A phenylalanine, set between a valine and a histidine on a surface loop, was the landmark of this site on an FCP1 homology domain-containing protein from unclassified Elusimicrobiota. The binder was a nanobody, numbered here sequentially along its chain. All structures and binding effects came from computational prediction, not laboratory measurement.

Target sequence: MNIAIDIDDTVTAMPEFFKALTETFAKKGHQVHIVTSRAEVGENRKKTIEELSGLGVVFHKLYFLPTQSIAEETCPHQELDWYNKYLHQKVAYCLQNDISVYFDDDPKVIELFKKFAPKIKILQPVK

Starting nanobody: EVQLVESGGGVVQPGGSLRLSCVASRINIRFSTMAWYRQTPGNQRDWLATITNTDYANYADSVKGRFTVSRDNAKNTVYLQMNSLRPEDTALYYCRDEINDYWGQGTLVTVSS

The predicted pose of the binder on its target:
Amino acid sequence: MNIAIDIDDTVTAMPEFFKALTETFAKKGHQVHIVTSRAEVGENRKKTIEELSGLGVVFHKLYFLPTQSIAEETCPHQELDWYNKYLHQKVAYCLQNDISVYFDDDPKVIELFKKFAPKIKILQPVK
Amino acid sequence: EVQLVESGGGVVQPGGSLRLSCVASRINIRFSTMAWYRQTPGNQRDWLATITNTDYANYADSVKGRFTVSRDNAKNTVYLQMNSLRPEDTALYYCRDEINDYWGQGTLVTVSS
């Protein structure tokens, strides 16, 4: 199966849990995708990879959400406001990559998955 | 610019062995998930093996038990040890940085008598 995980306030809120989870999934031949709304500028990709590896998180793919202008052009749901079009790129990525389970702390993202990808199981770490 | 350069391909008889190397430059593969693929003429690239950023390895069923992926971080190099080679293993072999989405140019392996 393929799983996807947000970084900030998800992995970073429970780093030892996600270390153990991703290690176990990788040992079973499952794929781990990291999906983040961090900006892909300067050294952020390199620093993000080093941060995740330093936490012991195992991952196979790392996806930074495209820019807001790209989201405006590509979102299939024209009724959404600009920010929900931006966040919907997490939904689009997960559908395109056959993600079965997604972990994110953001209630806005969770509501988008409930509406547009109801077959994907959503797990929210609650603070 | 980032480069992945495969080497070690060549002509080998059935039952033979080869070790492929993939040397990375301008990127540190220690933190990345690296993979090997192969391609025959007229077909898409087929996944063969992955070694994760924490050194877990997974294999396609077609090569499991015959191929071994490994990494030497000091040399910034990924290897594919290929044993018990068969004619259907004849292909162009690529390494890939899965996380950063870089491909090498490929190295040709020919298995024929």

At the outset, the binder's Thr33 and Asn53 hydrogen-bonded to the backbone of that phenylalanine, Phe59. CDR2 lay over the target's Val58, while CDR3 reached Arg45, Ile49 and Lys61. Each mutant was built on the template, the best design up to that point.

## Mutant 1: Tyr56→Asp

The predicted verdict on Tyr56→Asp in the binder was much weaker binding. The CDR2 tyrosine had rested on the target's Glu23, Lys27 and Val58; with aspartate, no reliable complex emerged. A short carboxylate probably could not replace the ring's nonpolar surface, and may have been repelled by Glu23.

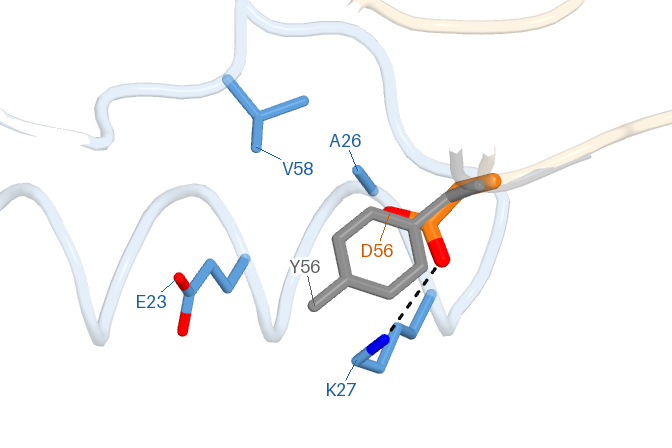
Tyr56→Asp beside target Glu23, Ala26, Lys27 and Val58, with the old side chain gray, the new one orange and target residues blue. Throughout, dashed lines are the polar contacts of just the one model drawn; the text follows the consensus of the predictions, so the two can differ.

## Mutant 2: Tyr56→Ile

The Tyr56→Ile mutant was expected to bind far more strongly, and became the template. Isoleucine kept the target's Lys27 and Val58 and traded Glu23 for Ala26. The binder's Asn58 gained a hydrogen bond to the Ala26 backbone, though its Phe31 lost a backbone bond to target Ser53. A compact hydrophobe seemingly let CDR2 settle better against the helix bearing Ala26.

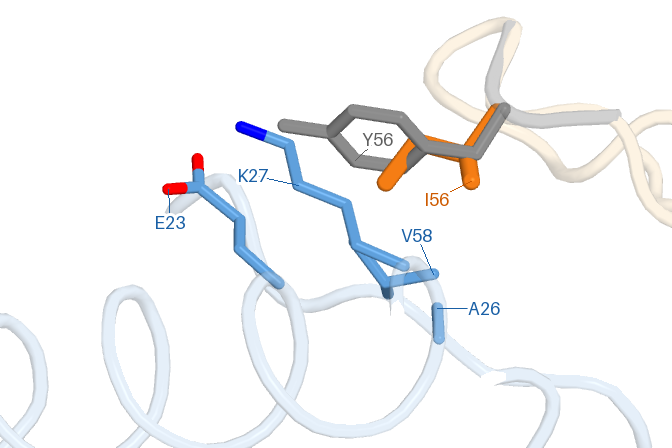
Tyr56→Ile with target Glu23, Ala26, Lys27 and Val58.

## Mutant 3: Asn58→Tyr

Set against the template, Asn58→Tyr bound more weakly in the prediction. The CDR2 tyrosine lay on the target's Ala26 and Gly29 and hydrogen-bonded to His60, but gave up asparagine's bond to the Ala26 backbone. The binder's Ile56 also slipped off Ala26 and Val58, so the ring may have displaced its neighbour.

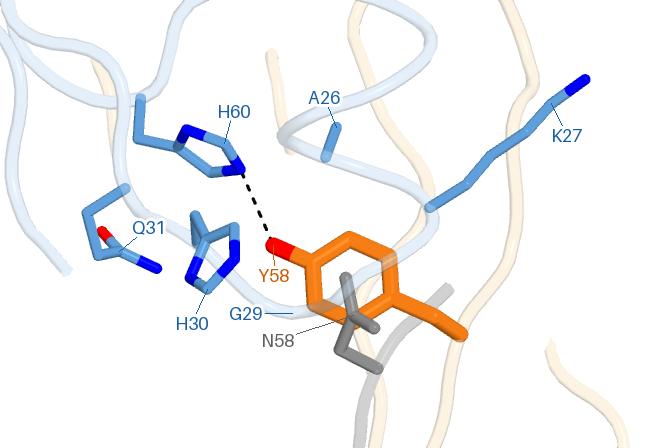
Asn58→Tyr with target Ala26, Gly29 and His60.

## Mutant 4: Thr54→Leu/Glu98→Arg/Ile99→Tyr

With Thr54→Leu/Glu98→Arg/Ile99→Tyr, modelled binding worsened sharply, and no dependable pose remained. In the template, Thr54 had touched the target's Val58, Glu98 had formed a salt bridge with Lys61, and Ile99 had nestled against Ile49, Phe59 and Leu62. Arginine facing Lys61 was a plausible culprit, but the three mutations could not be separated.

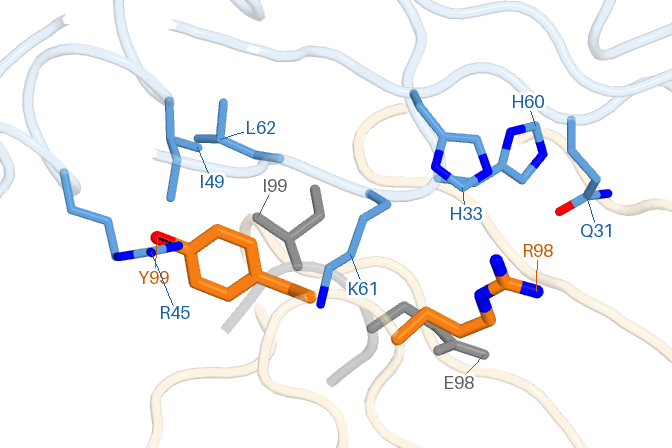
Ile99→Tyr and Glu98→Arg near target Arg45, Ile49, Lys61 and Leu62.

## Mutant 5: Ile99→Phe

Ile99→Phe was predicted to show weaker binding than the template. This CDR3 residue kept its backbone hydrogen bond to the target's Arg45 and its packing on Ile49 and Phe59, but exchanged Leu62 for His60. In these surroundings, the flat ring apparently fitted the hydrophobic patch less well than isoleucine.

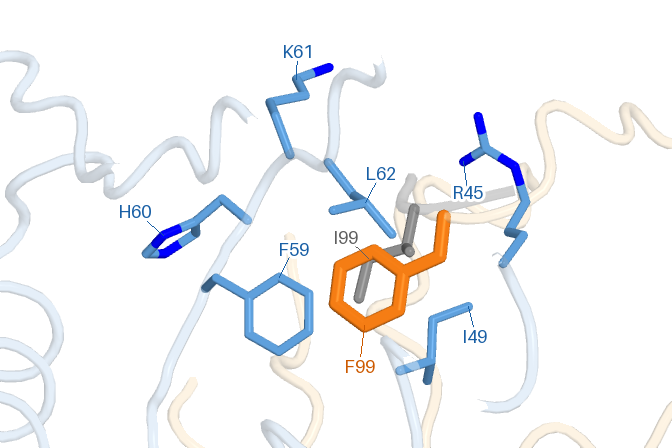
Ile99→Phe with target Arg45, Ile49, Phe59, His60 and Leu62.

## Mutant 6: Thr52→Lys

Next to the template, Thr52→Lys was a far weaker binder by computation. The CDR2 threonine had sat against the target's Val58 and His60, and the lysine mutant could not be placed with confidence. There was probably too little room for a long, charged side chain.

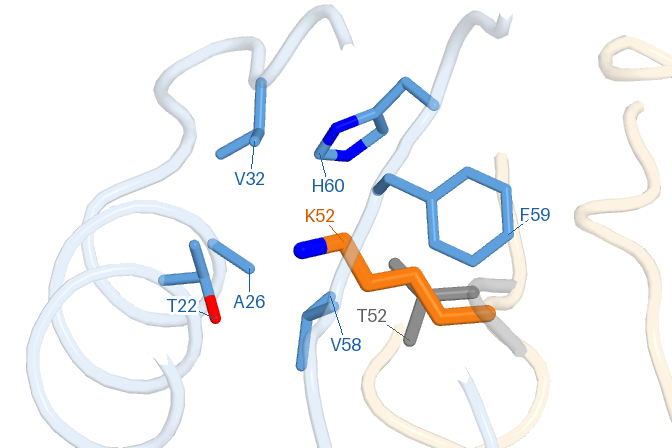
Thr52→Lys, laid onto the earlier design's pose, near target Val58, Phe59 and His60.

## Mutant 7: Ile56→Gln

For Ile56→Gln, the predicted verdict was a steep decline in binding. Glutamine stayed on the target's Lys27 but lost Ala26 and Val58. Those side chains offer only hydrocarbon, which likely made them poor company for an amide.

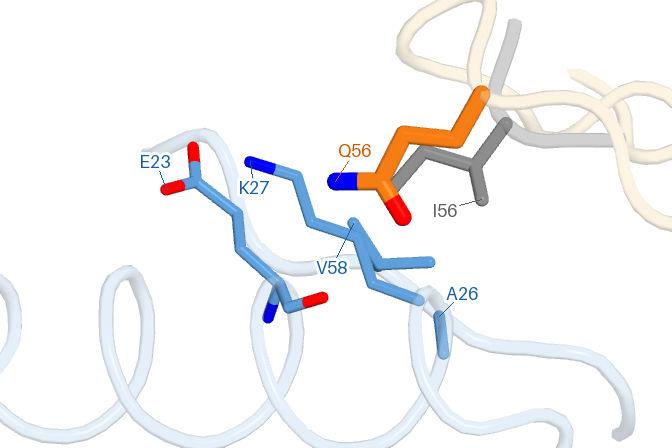
Ile56→Gln with target Glu23, Ala26, Lys27 and Val58.

## Mutant 8: Ile56→Asn

The Ile56→Asn mutant was expected to bind much more weakly. Isoleucine's packing on the target's Ala26, Lys27 and Val58 gave way to no trustworthy pose. Asparagine is similar in size and uncharged, which pointed to polarity as the trouble.

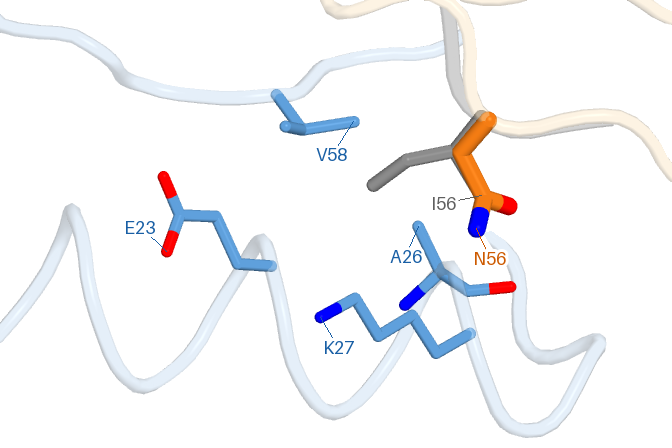
Ile56→Asn with target Glu23, Ala26, Lys27 and Val58.

## Mutant 9: Thr50→Arg

Compared with the template, Thr50→Arg bound far more weakly in the model. The CDR2 threonine had only grazed the target's His60, whereas arginine pressed against it, and the binder's Asn53 lost its hydrogen bond to the Phe59 backbone. The added bulk may have disturbed that pairing, outweighing new packing elsewhere.

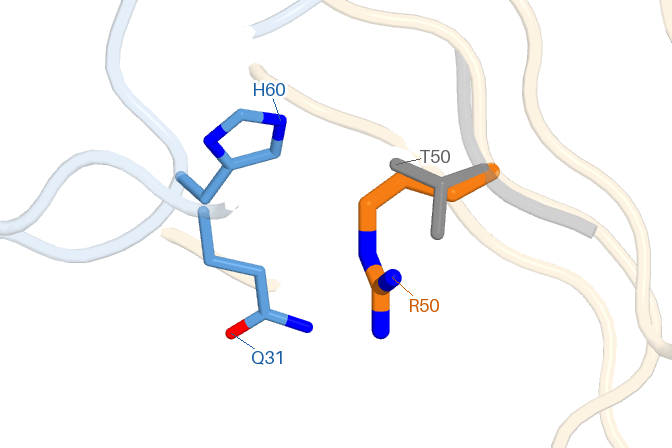
Thr50→Arg with target Gln31 and His60.

## Mutant 10: Arg96→Gln

Under Arg96→Gln, predicted binding held about steady, and the template was kept. Glutamine removed a positive charge near the target's Lys61, and the binder's Ile99 gained a backbone hydrogen bond with His60. However, its Glu98 lost the salt bridge to Lys61 and its Ile56 left Val58, so gains and losses perhaps cancelled.

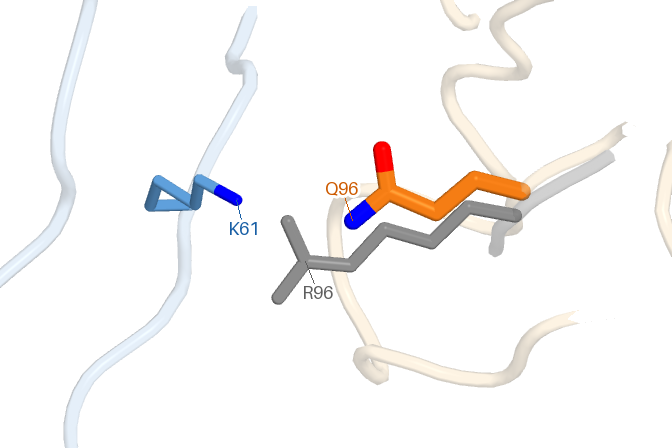
Arg96→Gln beside target Lys61.

## Mutant 11: Ile56→Met

Ile56→Met was expected to bind less well than the template. Methionine held the target's Ala26 and Lys27 and reached Glu23, but let go of Val58. Its nonpolar character probably explained why it cost less than the amides, while its flexible, unbranched chain seemed a looser fit than isoleucine.

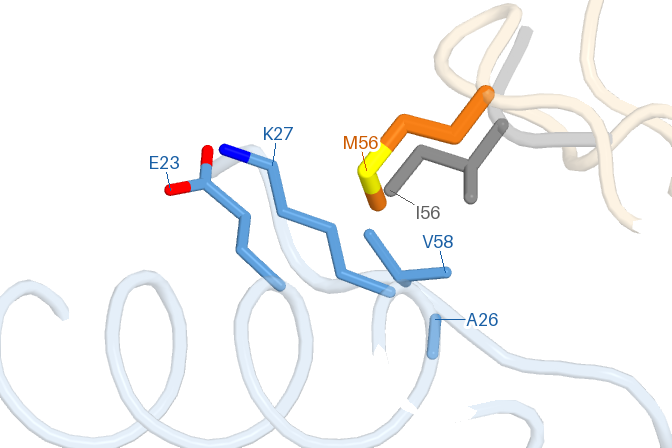
Ile56→Met with target Glu23, Ala26, Lys27 and Val58.

## Mutant 12: Asn58→Asp

Against the template, Asn58→Asp was computed to be the weaker binder. The hydrogen bond to the target's Ala26 backbone vanished, leaving a glancing contact with Gly29. Asparagine can donate to a backbone carbonyl and aspartate cannot, so this mutant, like the tyrosine one, suggested that the bond mattered.

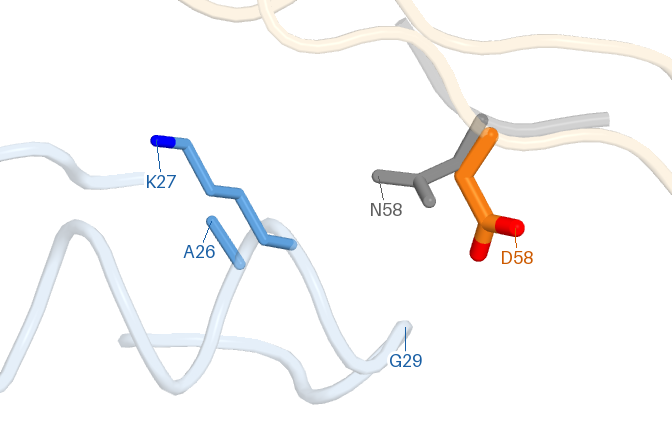
Asn58→Asp with target Ala26, Lys27 and Gly29.

## Mutant 13: Asn53→Leu

The modelled verdict on Asn53→Leu was a large loss of binding. This CDR2 asparagine had hydrogen-bonded to the target's Ser53 and the backbone of Val57 and Phe59, while also leaning on Phe59. Leucine yielded no credible complex, presumably because it has similar bulk but cannot satisfy those polar groups.

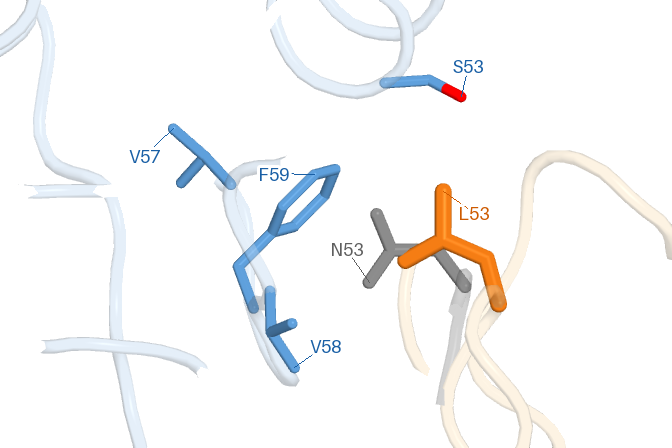
Asn53→Leu with target Ser53, Val57, Val58 and Phe59.

## Mutant 14: Thr54→Leu

Thr54→Leu was predicted to bind more strongly, and took over as the template. Threonine had met only the target's Val58; leucine spread across Ser53 and Gly56 too, and the binder's Ile56 picked up Glu23. The larger hydrophobe likely covered surface that the glycine left open. In hindsight, the CDR3 mutations were the likelier problem in mutant 4.

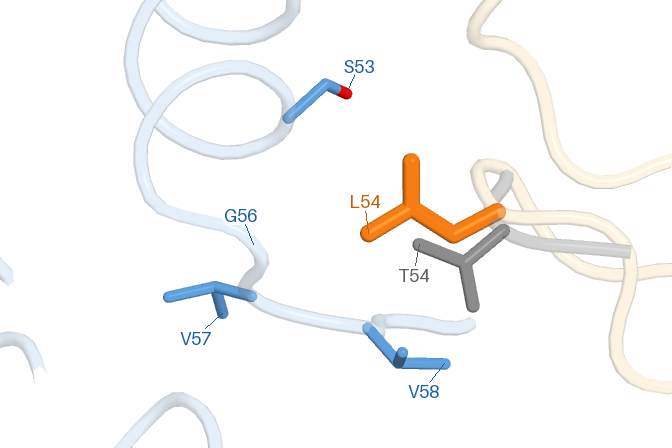
Thr54→Leu with target Ser53, Gly56, Val57 and Val58.

## Mutant 15: Ser32→Asp/Thr33→Ser/Ile99→Phe

Ser32→Asp/Thr33→Ser/Ile99→Phe bound more tightly than the template in the prediction, and replaced it. In CDR1, Asp32 brushed the target's Ile49, where serine had made no lasting contact, and Ser33 moved the backbone hydrogen bond from Phe59 to His60. Phe99 kept all of isoleucine's partners, this time including Leu62, and added His60 and Lys61. The binder's Thr50 and Asn58 also engaged His60.

Since phenylalanine alone had hurt on the previous template, the smaller Ser33 may have made room for it, but no single mutation could be credited.

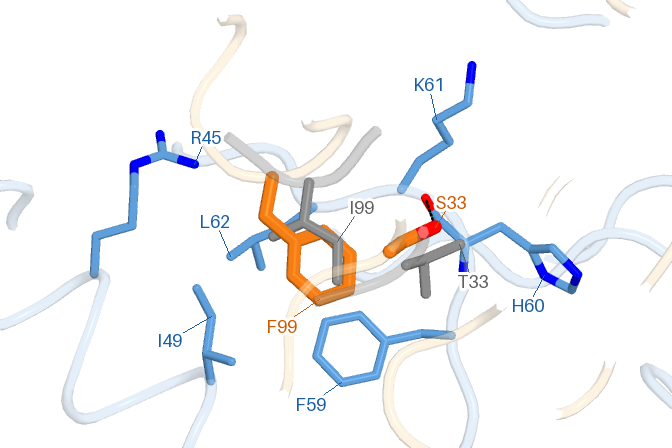
Ile99→Phe and Thr33→Ser with target Ile49, Phe59, His60, Lys61 and Leu62.

## Mutant 16: Ala57→Thr

For Ala57→Thr in the binder, computed binding was essentially unchanged, and the template stayed. Neither side chain at this CDR2 position made persistent contact with the target, which probably explained the indifference.

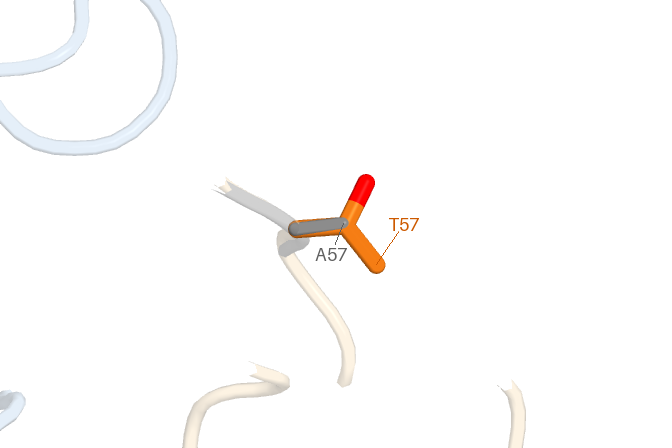
Ala57→Thr, with no target residue close enough to draw.

## Mutant 17: Phe31→Gly/Thr52→Glu/Leu54→Val

The Phe31→Gly/Thr52→Glu/Leu54→Val mutant was expected to bind far more weakly, and gave no convincing pose. Phe31 had covered the target's Ser53, Thr52 had met Val58 and His60, and Leu54 had spanned Ser53, Gly56 and Val58. A charge at binder position 52 recalled the lysine result, but trimming the two hydrophobes could equally have contributed.

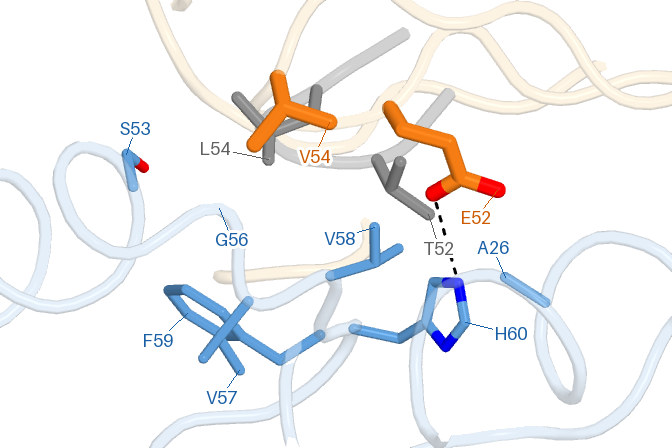
Leu54→Val and Thr52→Glu near target Ser53, Gly56, Val58 and His60.

## What the target asked of a binder

The best design was mutant 15, carrying Ser32→Asp/Thr33→Ser/Thr54→Leu/Tyr56→Ile/Ile99→Phe. It had a confidently modelled interface and was predicted to bind far better than the starting nanobody.

Final sequence: EVQLVESGGGVVQPGGSLRLSCVASRINIRFDSMAWYRQTPGNQRDWLATITNLDIANYADSVKGRFTVSRDNAKNTVYLQMNSLRPEDTALYYCRDEFNDYWGQGTLVTVSS

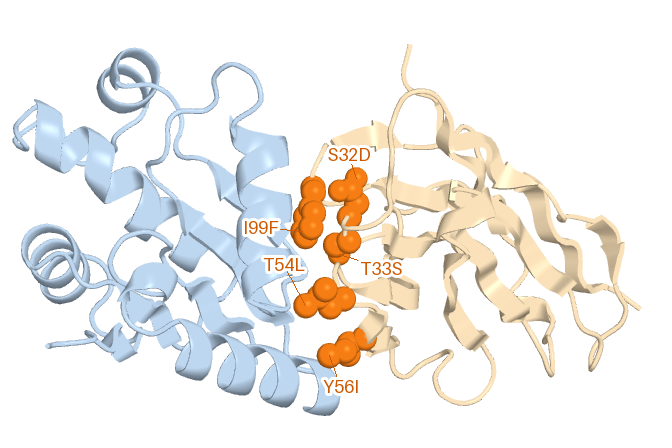
The final complex, with the target pale blue, the binder pale orange and the side chains that differ from the start as orange spheres.

The predictions favored a CDR2 that combined nonpolar packing with hydrogen bonds to the target's backbone. Isoleucine at binder position 56 suited Ala26, Lys27 and Val58, and leucine at 54 suited Ser53, Gly56 and Val58. Asparagine was preferred at binder positions 53 and 58, the first bonding to Ser53 and the loop around Phe59, the second to Ala26.

In CDR3, a hydrophobe at 99 covered the target's Ile49, Phe59 and Leu62, with phenylalanine favored only in the design that also had Asp32, Ser33 and Leu54. The binder's Glu98 paired with Lys61, though it was never tested alone, while positions 57 and 96 tolerated the substitutions tried.

The predictions argued against polar side chains at binder position 56, against giving up either asparagine, and against long, charged residues at 50 and 52, where small threonines fitted beside the target's His60.